Interviewer: The target is the putative antirestriction protein YubI.

Target sequence: MQYAKPVTLNVEECDRLSFLPYLFGNDFLYAEAYVYALAQKMMPEYQGGFWHFIRLPDGGGYMMPDGDRFHLVNGENWFDRTVSADAAGIILTSLVINRQLWLYHDSGDVGLTQLYRMRDAQLWRHIEFHPECNAIYAALD

Starting binder sequence: DEVLVELRFSSGETFTLFVRDEKPAIEDFVNDKGQRLRIEAELTDNILTATVRSSSGSEIRFRKIFQ

Structure prediction before any mutation:
Amino acid sequence: MQYAKPVTLNVEECDRLSFLPYLFGNDFLYAEAYVYALAQKMMPEYQGGFWHFIRLPDGGGYMMPDGDRFHLVNGENWFDRTVSADAAGIILTSLVINRQLWLYHDSGDVGLTQLYRMRDAQLWRHIEFHPECNAIYAALD
Amino acid sequence: DEVLVELRFSSGETFTLFVRDEKPAIEDFVNDKGQRLRIEAELTDNILTATVRSSSGSEIRFRKIFQ
Repeated sequence: MQYAKPVTLNVEECDRLSFLPYLFGNDFLYAEAYVYALAQKMMPEYQGGFWHFIRLPDGGGYMMPDGDRFHLVNGENWFDRTVSADAAGIILTSLVINRQLWLYHDSGDVGLTQLYRMRDAQLWRHIEFHPECNAIYAALD
Repeated sequence: DEVLVELRFSSGETFTLFVRDEKPAIEDFVNDKGQRLRIEAELTDNILTATVRSSSGSEIRFRKIFQ
């Protein structure tokens, strides 16, 4: 497949501190904390460390743990596989977006509900073409 | 086997570069606010990755997968 059409990278807030408010909105500290909590719960080998912030040019993004591969376990759907750090980050971020979307919808926060719907859609569009899409789908099932 | 990448700033300023399959692109530029920036971009296996770094050490990463 050949692409000549442009990919636009918006760099207006090109720093690490602006990413989480961009991704998660005003409540970003809670969302960030849940990502770390899920990493601790679901990845037996996770010992903390640096996290990369990945923007999607079409909007949204995800957090990605530093590392090569992670053993990830989701007891809710019996997922138990080793995936790349990139796939692990996508799975963890998607779980948090979905959890927060439900909470904001249930509490009547229209603005955050709309934001998290958009972030969910943006991330799922990216997952569709991911080399590990089948593992990501299984982890999120 | 190539992608035109456009960096867009809130000022409306843009910079463009071509990123060819298996040939990393590295560009240095200064925006209209005087910030020195470096973009490193790569297209491999239909995955475009790009990192934009400032001279202060701040960075942001982009990833896009083509069909």

All structures and binding effects discussed here are computed predictions, not measurements. What does E6->R do in the binder's first strand?

Designer: The predicted effect is neutral, so the starting design remains our baseline. Arginine gives up glutamate's hydrogen bond to target T8 and rests against target P6. Both residues make backbone hydrogen bonds with target V7 and L9, which probably matter more than the side-chain bond.

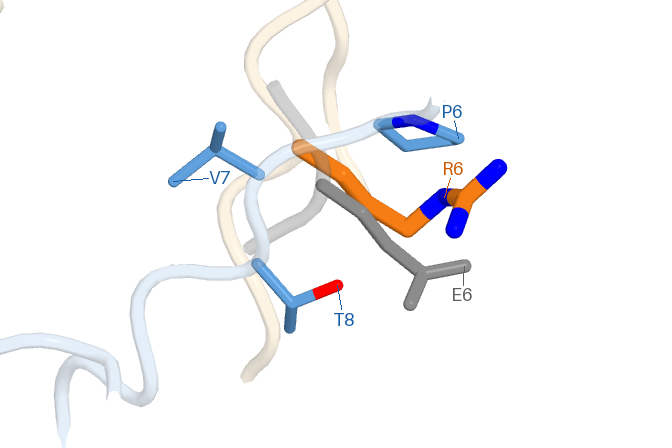
E6->R, with the old side chain in gray, the new one in orange, and target P6, V7 and T8 in blue. Throughout, dashed lines are the polar contacts of just the one model drawn; only those that persist from model to model count as bonds in the text.

Interviewer: And R8->Q, along the same strand?

Designer: By the model, this candidate is about as likely to bind as the baseline, which stays. Like arginine, glutamine lies against target T8 and pairs its backbone with target L9 and V11. Binder E6 loses its bond to T8, again at no evident cost.

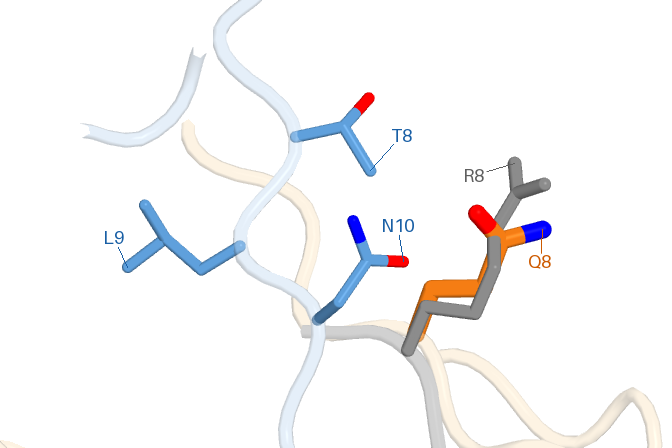
R8->Q beside target T8, L9 and N10.

Interviewer: What about R8->K, which keeps the charge?

Designer: The calculation has no real preference, so arginine stays. Lysine makes the same contacts. At the chain's start, binder D1 gains contact and a hydrogen bond with target M1, and binder E2 pairs with the backbone of target Y3, without apparent benefit.

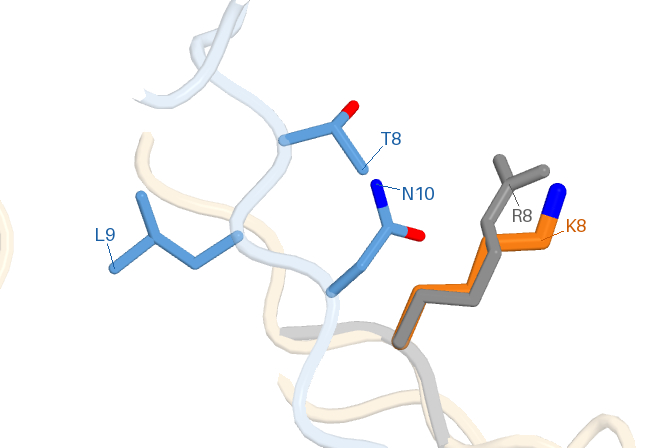
R8->K with target T8, L9 and N10.

Interviewer: How does A50->K fare in the fifth strand?

Designer: It is strongly disfavored by the calculation and is dropped. Alanine only grazes target L9, and with lysine the binder cannot be placed reliably. A long, charged side chain may not fit beside this nonpolar patch.

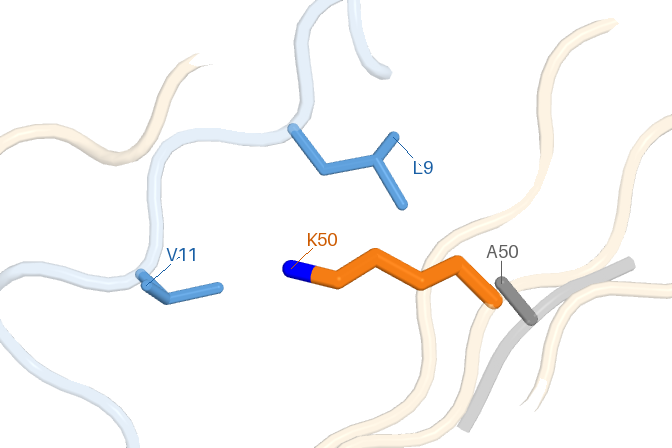
A50->K laid onto the baseline's pose, near target L9 and V11.

Interviewer: What happens with D1->T, at the binder's tip?

Designer: The predicted effect is negligible, and the baseline stands. Aspartate just brushes target M1, whereas threonine hydrogen-bonds to its backbone and touches target Y3. Elsewhere, binder V52 loses contact with target C14. Extra contacts between chain ends seem to count for little.

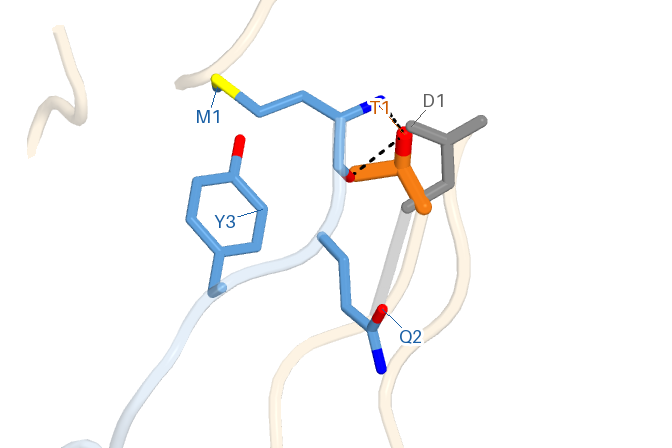
D1->T alongside target M1, Q2 and Y3.

Interviewer: And F62->D, in the sixth strand?

Designer: That candidate is far less likely to bind, by the model, so phenylalanine stays. Its ring sits among target L9, V11, R55 and P57, while the aspartate version yields no dependable complex. The likely problem is exchanging a broad nonpolar surface for a small charged group that prefers water.

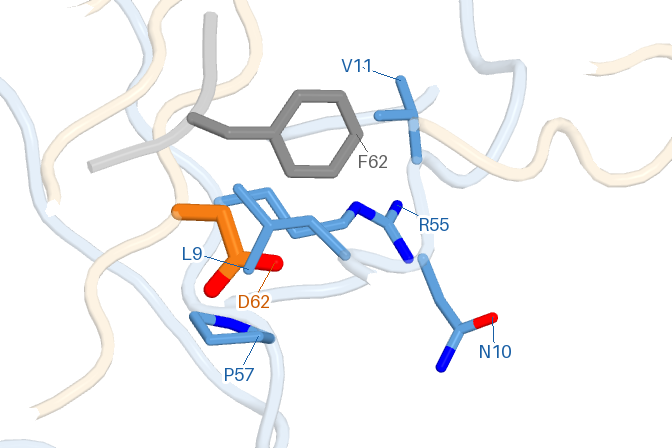
F62->D among target L9, N10, V11, R55 and P57.

Interviewer: What does the neighboring substitution R63->V do?

Designer: It is favored by the calculation and becomes the baseline. Arginine touches target D86 and forms a salt bridge with it. Valine gives that up, keeps the backbone bond to target R55 and settles against target I54. Binder E59 gains a hydrogen bond to target H52, and binder I60 reaches target F19 and F53, though binder F62 leaves target P57. Valine suits strands, and that preference plus its nonpolar contact may outweigh the salt bridge.

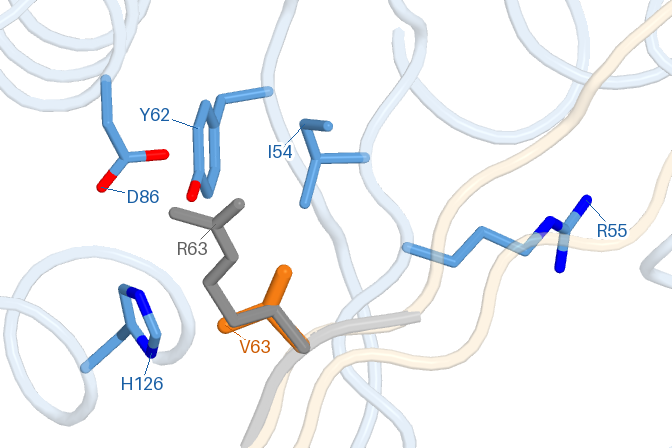
R63->V with target I54, R55, Y62, D86 and H126.

Interviewer: How about I65->V, farther along that strand?

Designer: The predicted effect is strongly negative, so isoleucine is retained. It spans target H126, F129 and H130, while valine, one carbon smaller, reaches only F129. Binder R61 also loses its hydrogen bond and contact with target H52, and binder Q67 separates from target F129. Isoleucine's reach may help seat the whole strand.

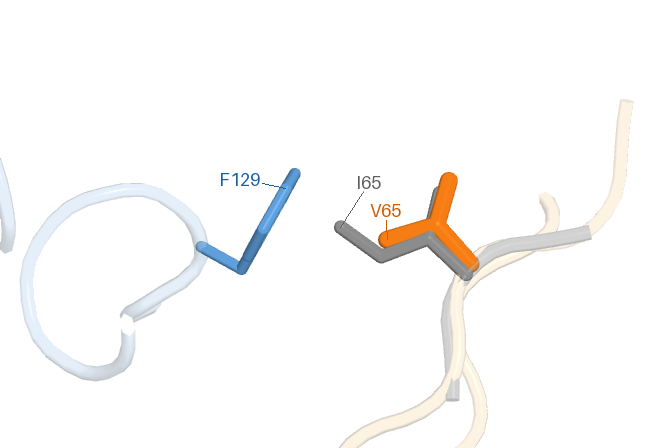
I65->V near target F129, with the old binder laid onto the new pose.

Interviewer: Back in the first strand, what about L7->V?

Designer: The calculation rates it about level, and leucine stays. Leucine touches target L9 in this baseline, whereas valine touches target V11. Binder S58 gains a bond to the backbone of target R16 and binder F62 regains target P57, while binder E59 loses its bond to target H52. Either nonpolar side chain seems adequate.

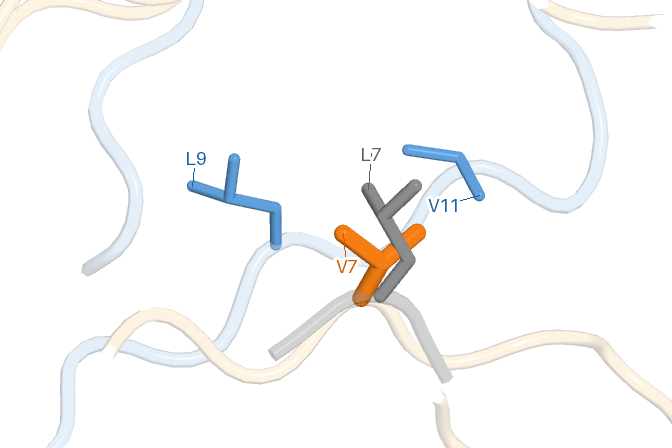
L7->V next to target L9 and V11.

Interviewer: What comes of I60->E, in the sixth strand?

Designer: This candidate is more likely to bind, by the model, and becomes the baseline, with V63 carried along. Isoleucine contacts target C14, D15, R16, F19, F53 and R55. Glutamate instead lies against target V11 and E12, hydrogen-bonds to the backbone of target E12 and E13, and forms a salt bridge with target R55. Backbone NH groups and an arginine are natural partners for a carboxylate, which may explain why it suits a spot beside acidic residues.

Target E13 also gains contact with binder F9 and hydrogen bonds with binder S10. Meanwhile, binder E6 and E59 lose their bonds to target T8 and H52, respectively, and binder V52 leaves target C14.

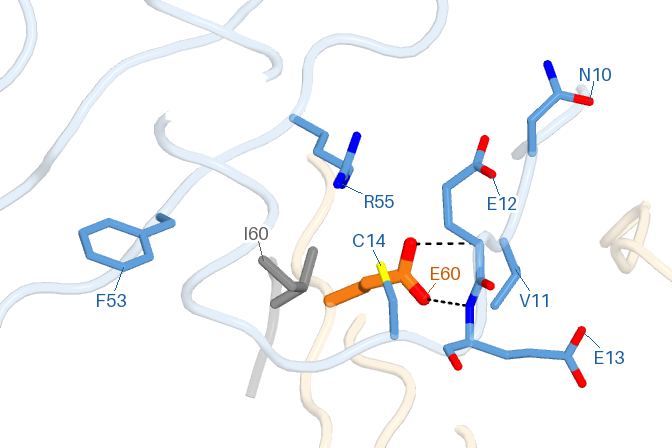
I60->E amid target V11, E12, E13, C14, F53 and R55.

Interviewer: And I47->L, in the fifth strand?

Designer: The calculation strongly disfavors it, so it is set aside. Isoleucine rests on target P131, and the leucine candidate has no trustworthy docked arrangement. The two side chains are the same size, so branching may matter for the fit or for the strand itself, but that one contact does not explain so large an effect.

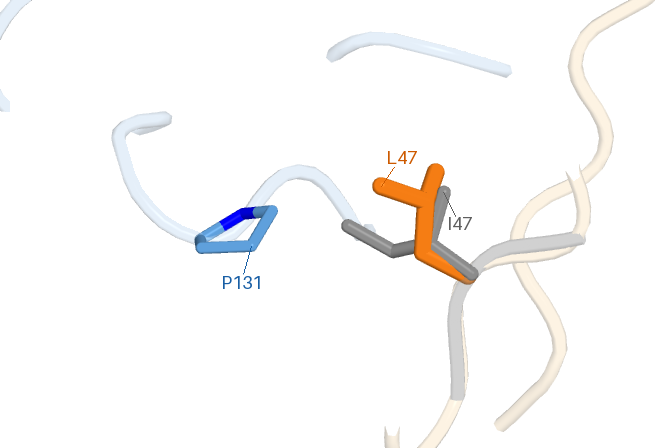
I47->L beside target P131.

Interviewer: What does V30->E do in the third strand?

Designer: Its predicted effect is strongly negative, and valine stays. Neither residue touches the target consistently, and the only loss is the bond from binder S10's backbone to target E13. The contacts explain little here; valine may support the binder's own fold.

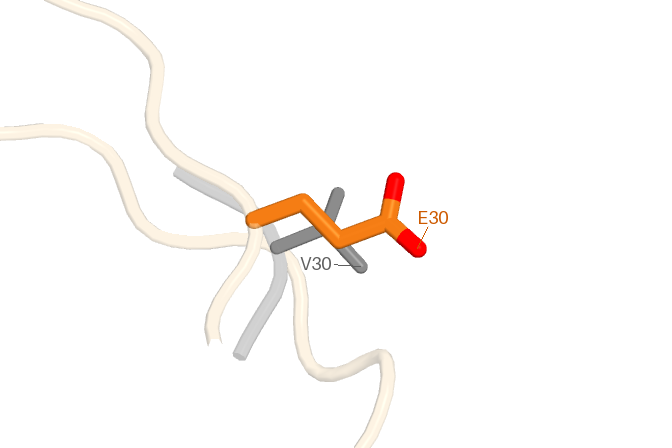
V30->E, with no target residue close enough to draw.

Interviewer: Returning to binder position 6, how does E6->T fare?

Designer: It is disfavored by the calculation and is not kept. The backbone bonds to target V7 and L9 persist, but the surroundings shift. Binder E2 and L4 pair with target K5, and E2 touches target A4. Binder L4 loses target P6, binder L48 loses target V7, and binder S10's backbone releases target E13. Since arginine is tolerated in the starting design, threonine's short, branched shape is a likelier cause than the missing negative charge.

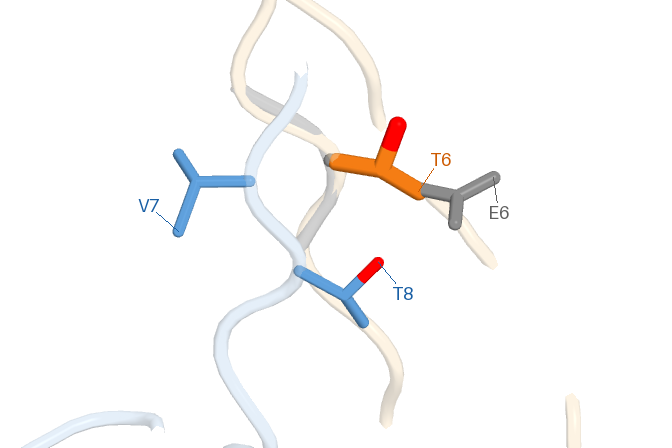
E6->T near target V7 and T8.

Interviewer: What about R61->I, in the sixth strand?

Designer: By the model, binding becomes much less likely, so arginine remains. It hydrogen-bonds to target H52, lies along target H52 and I54, and pairs its backbone with target R55. With isoleucine, the binder's placement is uncertain. This site may need both arginine's length and its polar tip.

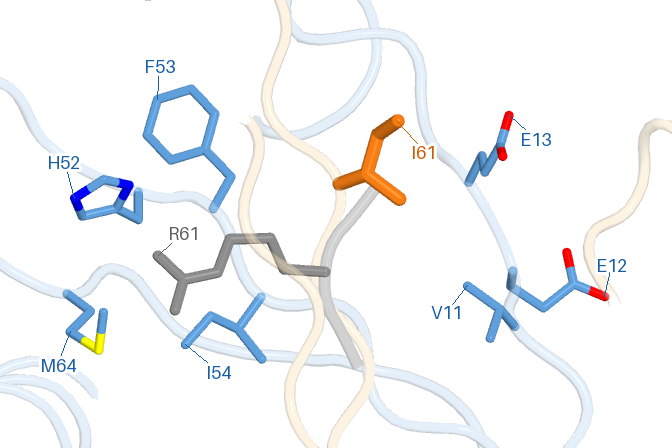
R61->I with target residues including H52, F53, I54 and M64.

Interviewer: How does R8->K behave on the current baseline?

Designer: The predicted effect is again neutral, and nothing is carried forward. Lysine preserves the contact with target T8 and the backbone bonds to target L9 and V11, consistent with a position that works mainly through its backbone.

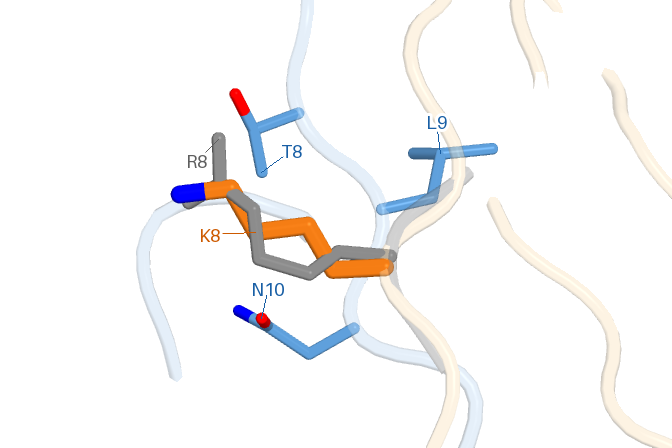
R8->K shown against target T8, L9 and N10.

Interviewer: And E59->F, in the sixth strand?

Designer: It is heavily disfavored by the calculation, leaving the baseline unchanged. Glutamate only skims target C14, R16 and F50, and the phenylalanine candidate finds no convincing position on the target. A bulky ring might crowd this edge or disturb the binder, but such faint contacts cannot settle the cause.

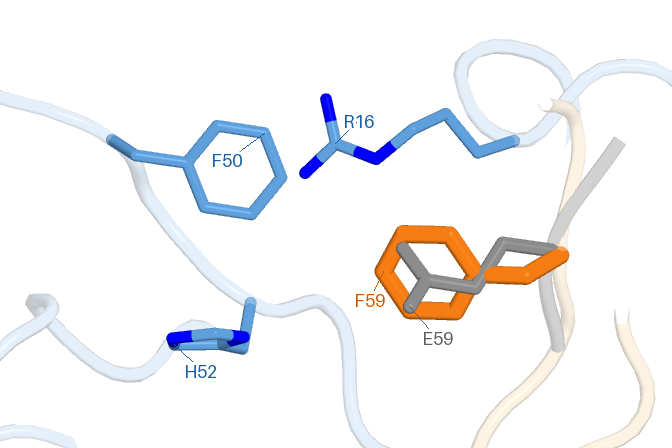
E59->F laid onto the baseline's pose, near target R16, F50 and H52.

Interviewer: Which design comes out best overall?

Designer: The one carrying I60->E + R63->V. By the model, it is far more likely to bind than the starting design, and its interface is predicted with confidence.

Final binder sequence: DEVLVELRFSSGETFTLFVRDEKPAIEDFVNDKGQRLRIEAELTDNILTATVRSSSGSEERFVKIFQ

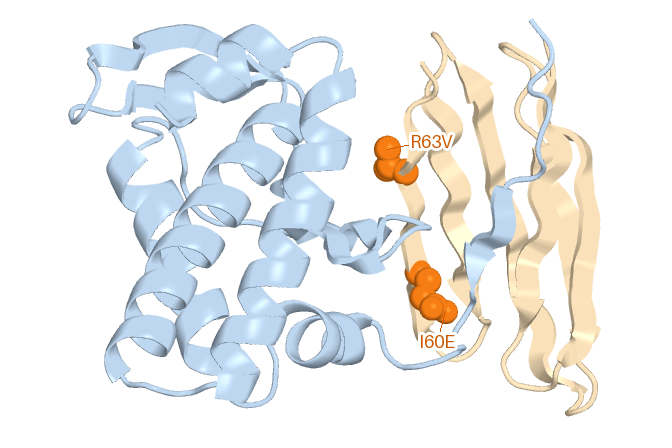
The whole final complex, with the target in pale blue, the binder in pale orange, and the side chains from I60->E + R63->V as orange spheres.

Interviewer: So what does this target want from a binder?

Designer: The predictions favor backbone pairing in two places: binder positions 4, 6 and 8 with target V7, L9 and V11, and binder positions 61 and 63 with target R55. The first strand allows some freedom, accepting glutamate or arginine at 6, leucine or valine at 7, and arginine, lysine or glutamine at 8.

The sixth strand looks more exacting. The calculation favors glutamate at 60, facing target R55 and the backbone of target E12 and E13, and arginine at 61, reaching target H52. It prefers nonpolar residues beyond them: phenylalanine at 62 against target L9 and V11, valine at 63 against target I54, and isoleucine at 65 across target H126, F129 and H130.

The predictions argue against aspartate at binder position 62, lysine at 50, isoleucine at 61, phenylalanine at 59 and, less strongly, threonine at 6. They also warn against assuming that a substitution is harmless because it is conservative, like I47->L or I65->V, or lies away from the interface, like V30->E.